# Designing a minibinder against RecX

The target is the regulatory protein RecX from Cannabaceae.

Target sequence: MENLINIKESSHGLSKLSMDRLFVQASKQWLRSRDAPKETRKTRIIRWLHYRGFSWDVISSIVKRLESSDPT

Starting binder sequence: NELEKMVKEMEEFIKFLIKILKENVSPEVAEEQKAIFERALKYFKEVIERSKDPEEIREIFRDIMEDMKYDVLDALEEAASQ

Predicted structure:
Amino acid sequence: MENLINIKESSHGLSKLSMDRLFVQASKQWLRSRDAPKETRKTRIIRWLHYRGFSWDVISSIVKRLESSDPT
Amino acid sequence: NELEKMVKEMEEFIKFLIKILKENVSPEVAEEQKAIFERALKYFKEVIERSKDPEEIREIFRDIMEDMKYDVLDALEEAASQ
């Protein structure tokens, strides 16, 4: 059951709204590197998120969303 | 040398970008972005220490400088839309 850690959204510093806003910002960065190989884009966006202080759980979630939303 | 010049150039660019944010967006955003940019600078210094490939160092330098520029442009755009 994924609901057993409900307070984790708040105590880990990111709500659903904050995650959606971060995804919008990260999508802008992702599009800026669209001419590079996928692994290069991935490394760059991970680094960009890391500077912002996000945990690996947050970073991996954003990257997963970016990859799944990119049809080509 | 070239590496010391890159570090200095990044430091100067960060100061310039933070001044833009203080003047055109807000002190709060400027302080937030300063912390992010200082972490990016620290990372770049680590790249210099671990990398033996001058082309890798130059590429990462360019990418970080470009990303910082876009971060500020995005903040300016957001402020203008308020």

Nothing here is measured in a lab: every structure and every effect on binding is a computed prediction.

## Helix 3 and the Arg52 side of the site

After glutamate goes in place of the binder's Asp71, predicted affinity is lower. Both residues hydrogen-bond to the target's Trp48 and form a salt bridge with its Arg52. Elsewhere, binder Asp67 gains a hydrogen bond to target Tyr51, but Ile36 slips off that ring, and Asp74 and Glu77 lose their salt bridges to target Lys28. The longer acid may fit only by displacing its neighbors, so the starting design remains the template.

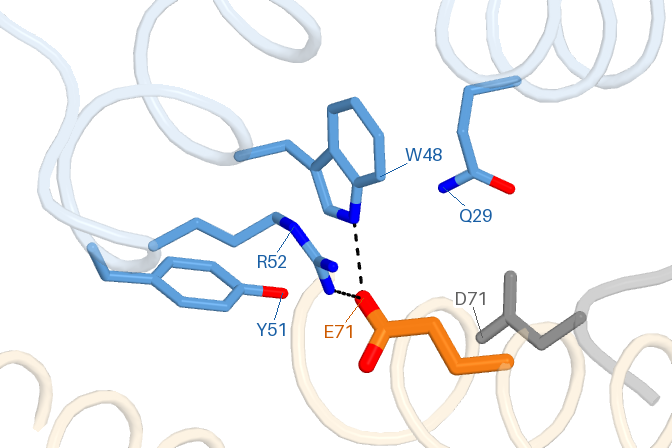
Glutamate (orange) in place of Asp71 (gray), with target Gln29, Trp48, Tyr51 and Arg52 in blue. Dashes in these pictures mark polar contacts in a single prediction; the text follows the consensus of the predictions, so the two can differ.

Lysine in place of Glu56 has a favorable predicted effect on binding. Neither side chain at this helix 3 position makes steady contact with the target. Binder Asp67 now packs against target Arg44, but the contacts don't really explain the gain. This mutant becomes the template.

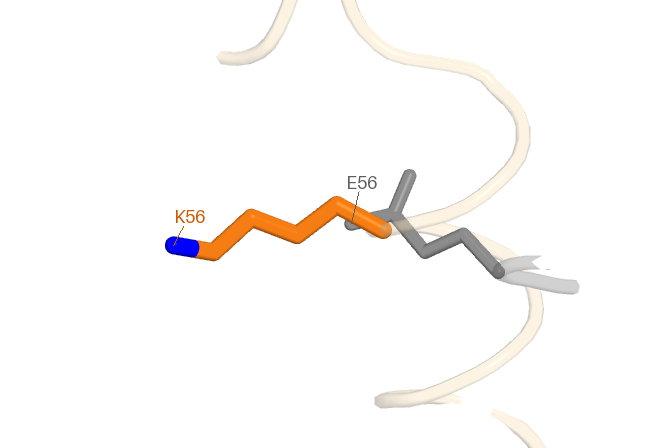
Lysine in place of Glu56, with no target residue near enough to draw.

With tyrosine in place of Ile36, on helix 2, the modelled complex is likely looser than with the template. Isoleucine rests against both Tyr51 and Arg52 of the target, whereas tyrosine keeps only Arg52. A compact, branched side chain seems to fit here better than a broad ring, so Ile36 stays.

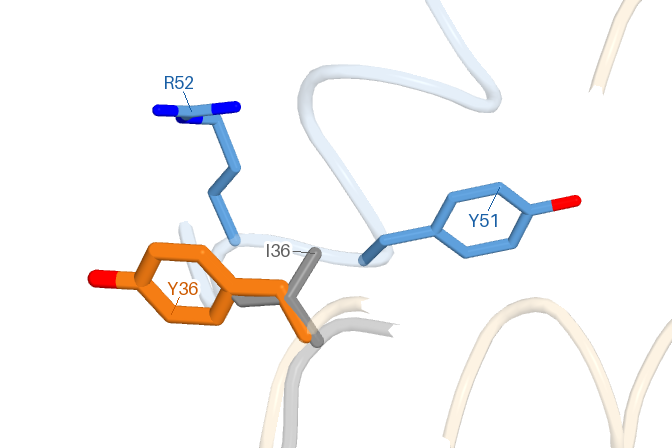
Tyrosine in place of Ile36, beside target Tyr51 and Arg52.

If we put histidine in place of Tyr70, on helix 3, we expect much looser binding. Like tyrosine, it lies against target Arg32, but the binder shifts position. Asp67 stops packing on target Arg44, and both salt bridges to target Lys28 disappear. The smaller ring may be a poorer platform for the arginine.

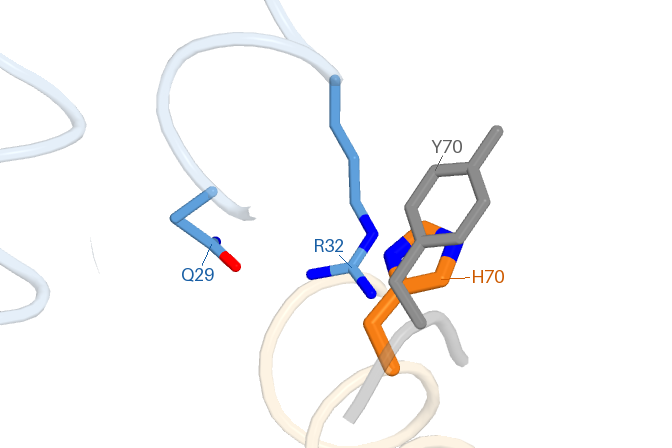
Histidine in place of Tyr70, near target Gln29 and Arg32.

After serine goes in place of Tyr70, computed affinity is far lower. Serine still touches target Arg32, and Asp67 again loses its packing on target Arg44. Together, these two mutants suggest that mere contact is not enough: tyrosine's large aromatic face probably matters, and the template keeps it.

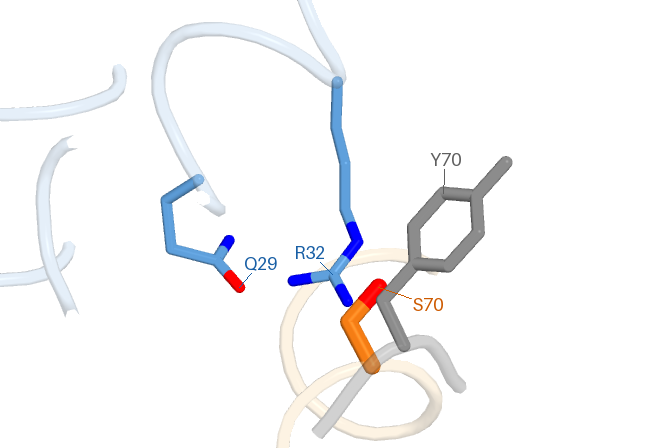
Serine in place of Tyr70, near target Gln29 and Arg32.

For glutamine in place of Asp71, the predicted effect is strongly unfavorable. The salt bridge to target Arg52 becomes a neutral hydrogen bond, and the bond to Trp48 is lost. Contacts appear around target Arg47, His50 and Tyr51, while others to Arg44, Lys28 and Tyr51 drop away. Glutamine has glutamate's length without its charge, which may explain the heavier penalty. Asp71 stays.

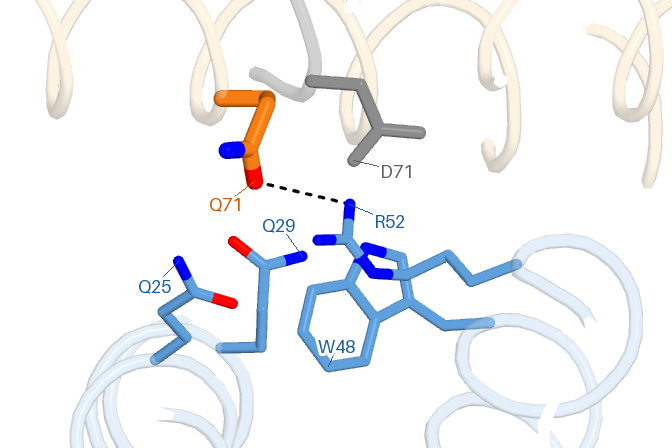
Glutamine in place of Asp71, with target Gln25, Gln29, Trp48 and Arg52.

## Around the target's arginines

The complex bearing lysine in place of Asp63 is predicted to be far looser than the template's. This helix 3 aspartate forms salt bridges with target Arg44 and Arg47, and also packs against Arg44 and makes a backbone hydrogen bond with it. The lysine mutant has no reliable modelled placement on the target, plausibly because both arginines repel it, and is dropped.

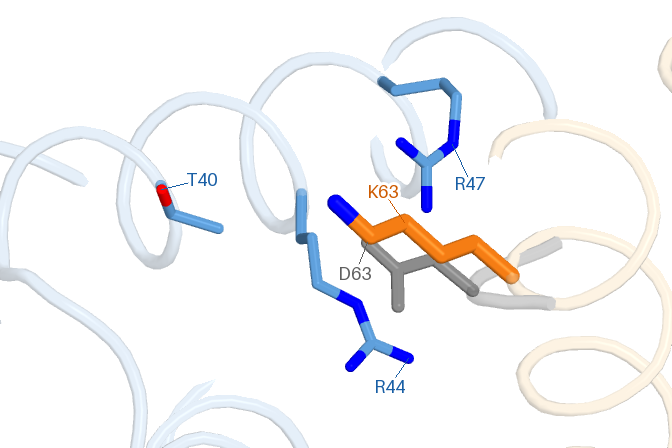
Lysine in place of Asp63, with target Thr40, Arg44 and Arg47.

If we introduce glutamine in place of Asp63, the prediction is tighter binding. Both salt bridges and the backbone hydrogen bond go, but glutamine still packs against target Arg44 and hydrogen-bonds to Arg47. Binder Asp74 also settles against target Lys28, although two like-charge pairs appear: binder Arg62 near target Arg44, and binder Glu78 near target Glu2. With acids already at binder positions 66 and 67, a neutral hydrogen-bond partner may be all this spot needs. The mutant becomes the template, carrying Lys56 and Gln63.

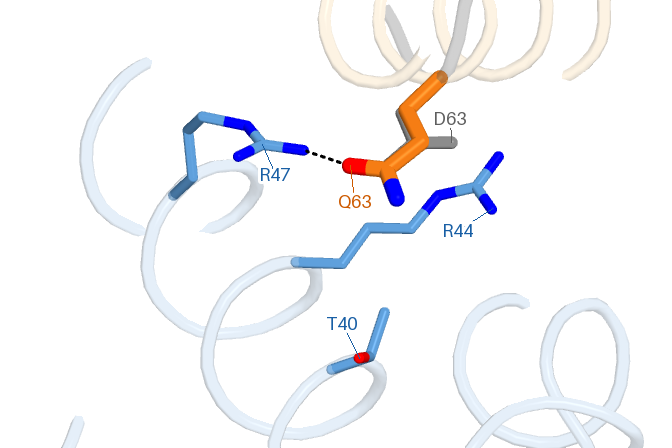
Glutamine in place of Asp63, with target Thr40, Arg44 and Arg47.

After asparagine goes in place of Asp71, predicted affinity falls sharply. This is a useful comparison, because asparagine is almost the same size and hydrogen-bonds to both Trp48 and Arg52 of the target. The salt bridge is what's missing, and relieving the Glu78 like-charge pairing does not compensate. Across the three replacements, position 71 appears to need both negative charge and short reach, so aspartate stays.

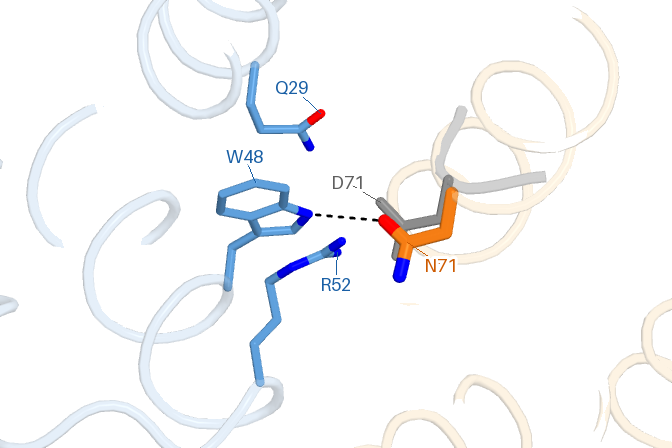
Asparagine in place of Asp71, with target Gln29, Trp48 and Arg52.

Valine in place of Ile60 has essentially no predicted effect on binding. Either residue at this helix 3 position only grazes target Arg47, so removing one carbon presumably costs little. The template keeps isoleucine.

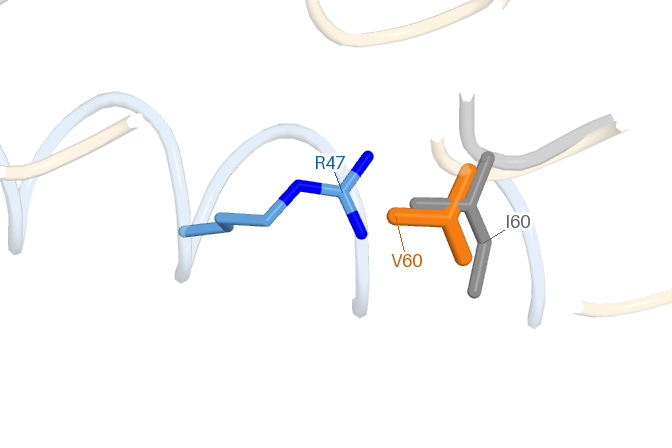
Valine in place of Ile60, near target Arg47.

## Helix 1

With proline in place of Leu3, the modelled complex is likely no different in strength from the template's. Neither residue holds a contact with the target. Binder Asp74's packing on target Lys28 and the Glu78 like-charge pairing both vanish. Proline usually disrupts helices, but is often tolerated in the first turn, which may apply here. Leu3 stays.

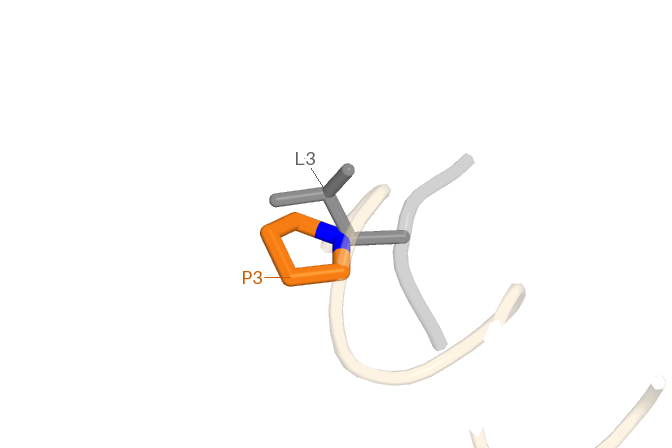
Proline in place of Leu3, with no target residue near enough to draw.

## Helices 2 and 3, from Arg44 to Tyr51

If we put arginine in place of Glu66, we expect much looser binding. A salt bridge from helix 3 to target Arg44 turns into two positive charges side by side, and binder Asp74 loses its hold on target Lys28. Binder Arg62 no longer sits close to Arg44, but the new repulsion probably outweighs that relief. Glu66 stays.

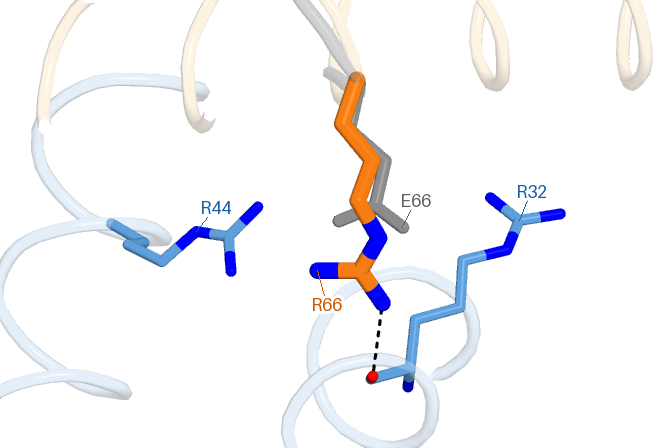
Arginine in place of Glu66, with target Arg32 and Arg44.

After isoleucine goes in place of Tyr43, on helix 2, computed affinity is higher. Tyrosine packs against target Arg47 and Tyr51; isoleucine keeps both and adds His50. Binder Ile60 and Ile64 also pack on Arg47, and Asp71 gains a hydrogen bond to Tyr51, though Asp74 no longer packs on target Lys28. The smaller side chain seems to let both helices sit more snugly. This mutant becomes the template, adding Ile43 to Lys56 and Gln63.

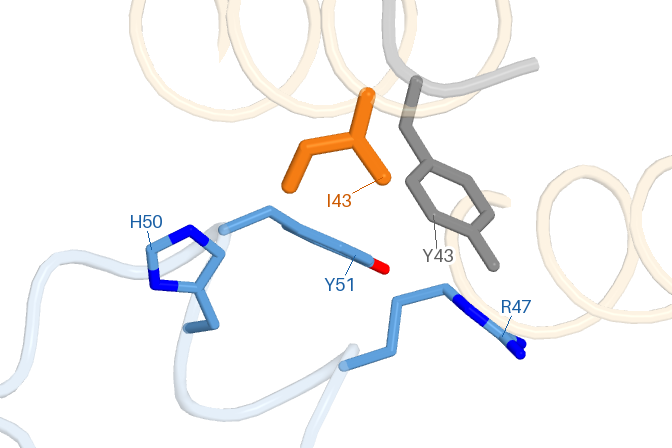
Isoleucine in place of Tyr43, with target Arg47, His50 and Tyr51.

For valine in place of Ala40, the predicted effect is strongly unfavorable. Alanine's methyl group, on helix 2, sits against target Tyr51, and with valine no trustworthy bound arrangement emerges. There is probably no room for two more methyl groups against that ring, so alanine stays.

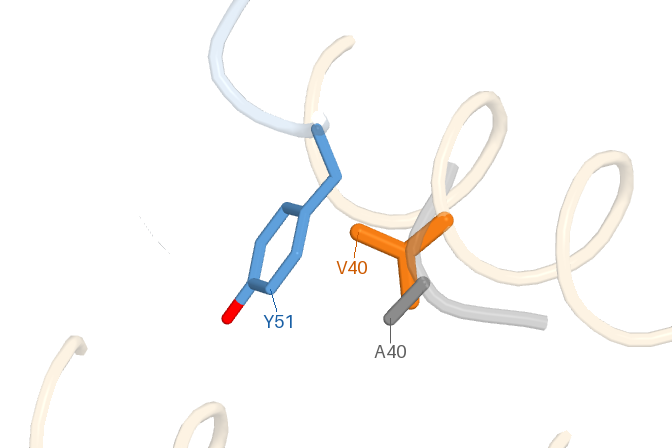
Valine in place of Ala40, beside target Tyr51.

The complex bearing glycine in place of Glu66 is predicted to be looser than the template's. Glycine gives up the salt bridge and hardly reaches target Arg44, although binder Asp67 picks up packing there. It may also weaken the helix. The penalty is milder than arginine's, as you would expect if losing an attraction costs less than turning it into a repulsion. Glutamate stays.

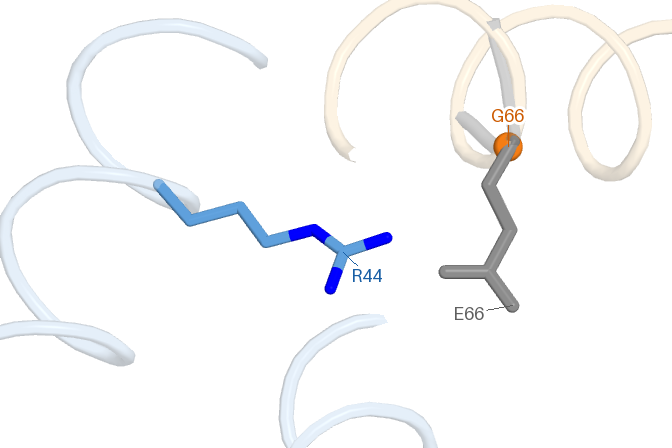
Glycine in place of Glu66, near target Arg44.

If we introduce glutamine in place of Asp67, the prediction is far looser binding. This helix 3 aspartate ties together three target residues, with a hydrogen bond to Gln29, a salt bridge to Arg44 and packing on Trp48. The mutant cannot be placed on the target with confidence and is dropped. Lost charge, added length or both could be responsible.

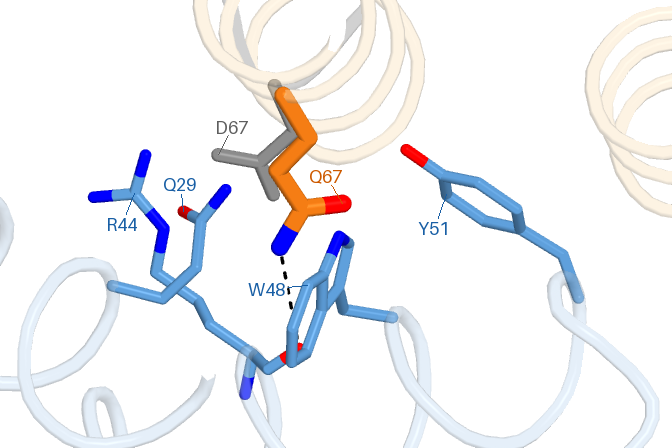
Glutamine in place of Asp67, with target Gln29, Arg44, Trp48 and Tyr51.

## What RecX wants from a binder

The best design has isoleucine in place of Tyr43, lysine in place of Glu56 and glutamine in place of Asp63. It is predicted to bind far better than the starting design, and its interface is modelled with confidence.

Final sequence: NELEKMVKEMEEFIKFLIKILKENVSPEVAEEQKAIFERALKIFKEVIERSKDPEKIREIFRQIMEDMKYDVLDALEEAASQ

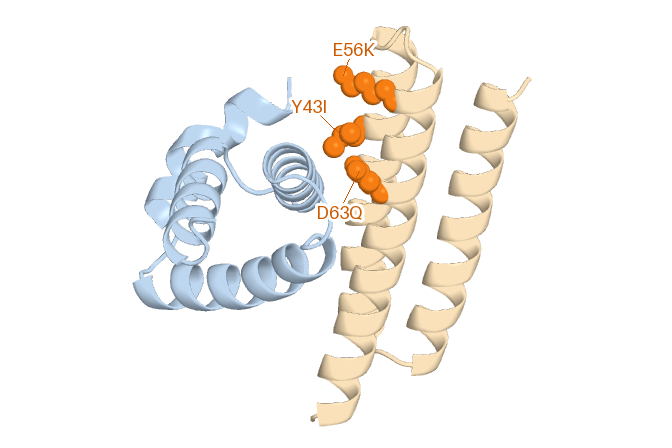
The final complex, with the target pale blue, the binder pale orange and the side chains that differ from the start as orange spheres.

The predictions favor well-placed acids on binder helix 3: Glu66 and Asp67 against target Arg44, and the short Asp71 against Trp48 and Arg52. Binder Asp74 and Glu77 pair with target Lys28, though neither is tested directly. Position 70 prefers tyrosine's large ring against target Arg32. Not every arginine needs an acid opposite it, since neutral Gln63 does better than aspartate.

On helix 2, the predictions favor compact nonpolar side chains around target Tyr51: isoleucine at 36 and 43, and tiny alanine at 40. Lys56 is also favored, for reasons the contacts leave unclear. They argue against positive charge at 63 or 66, amides at 67 or 71, a longer acid at 71, smaller residues at 66 or 70, and extra bulk at 36 or 40.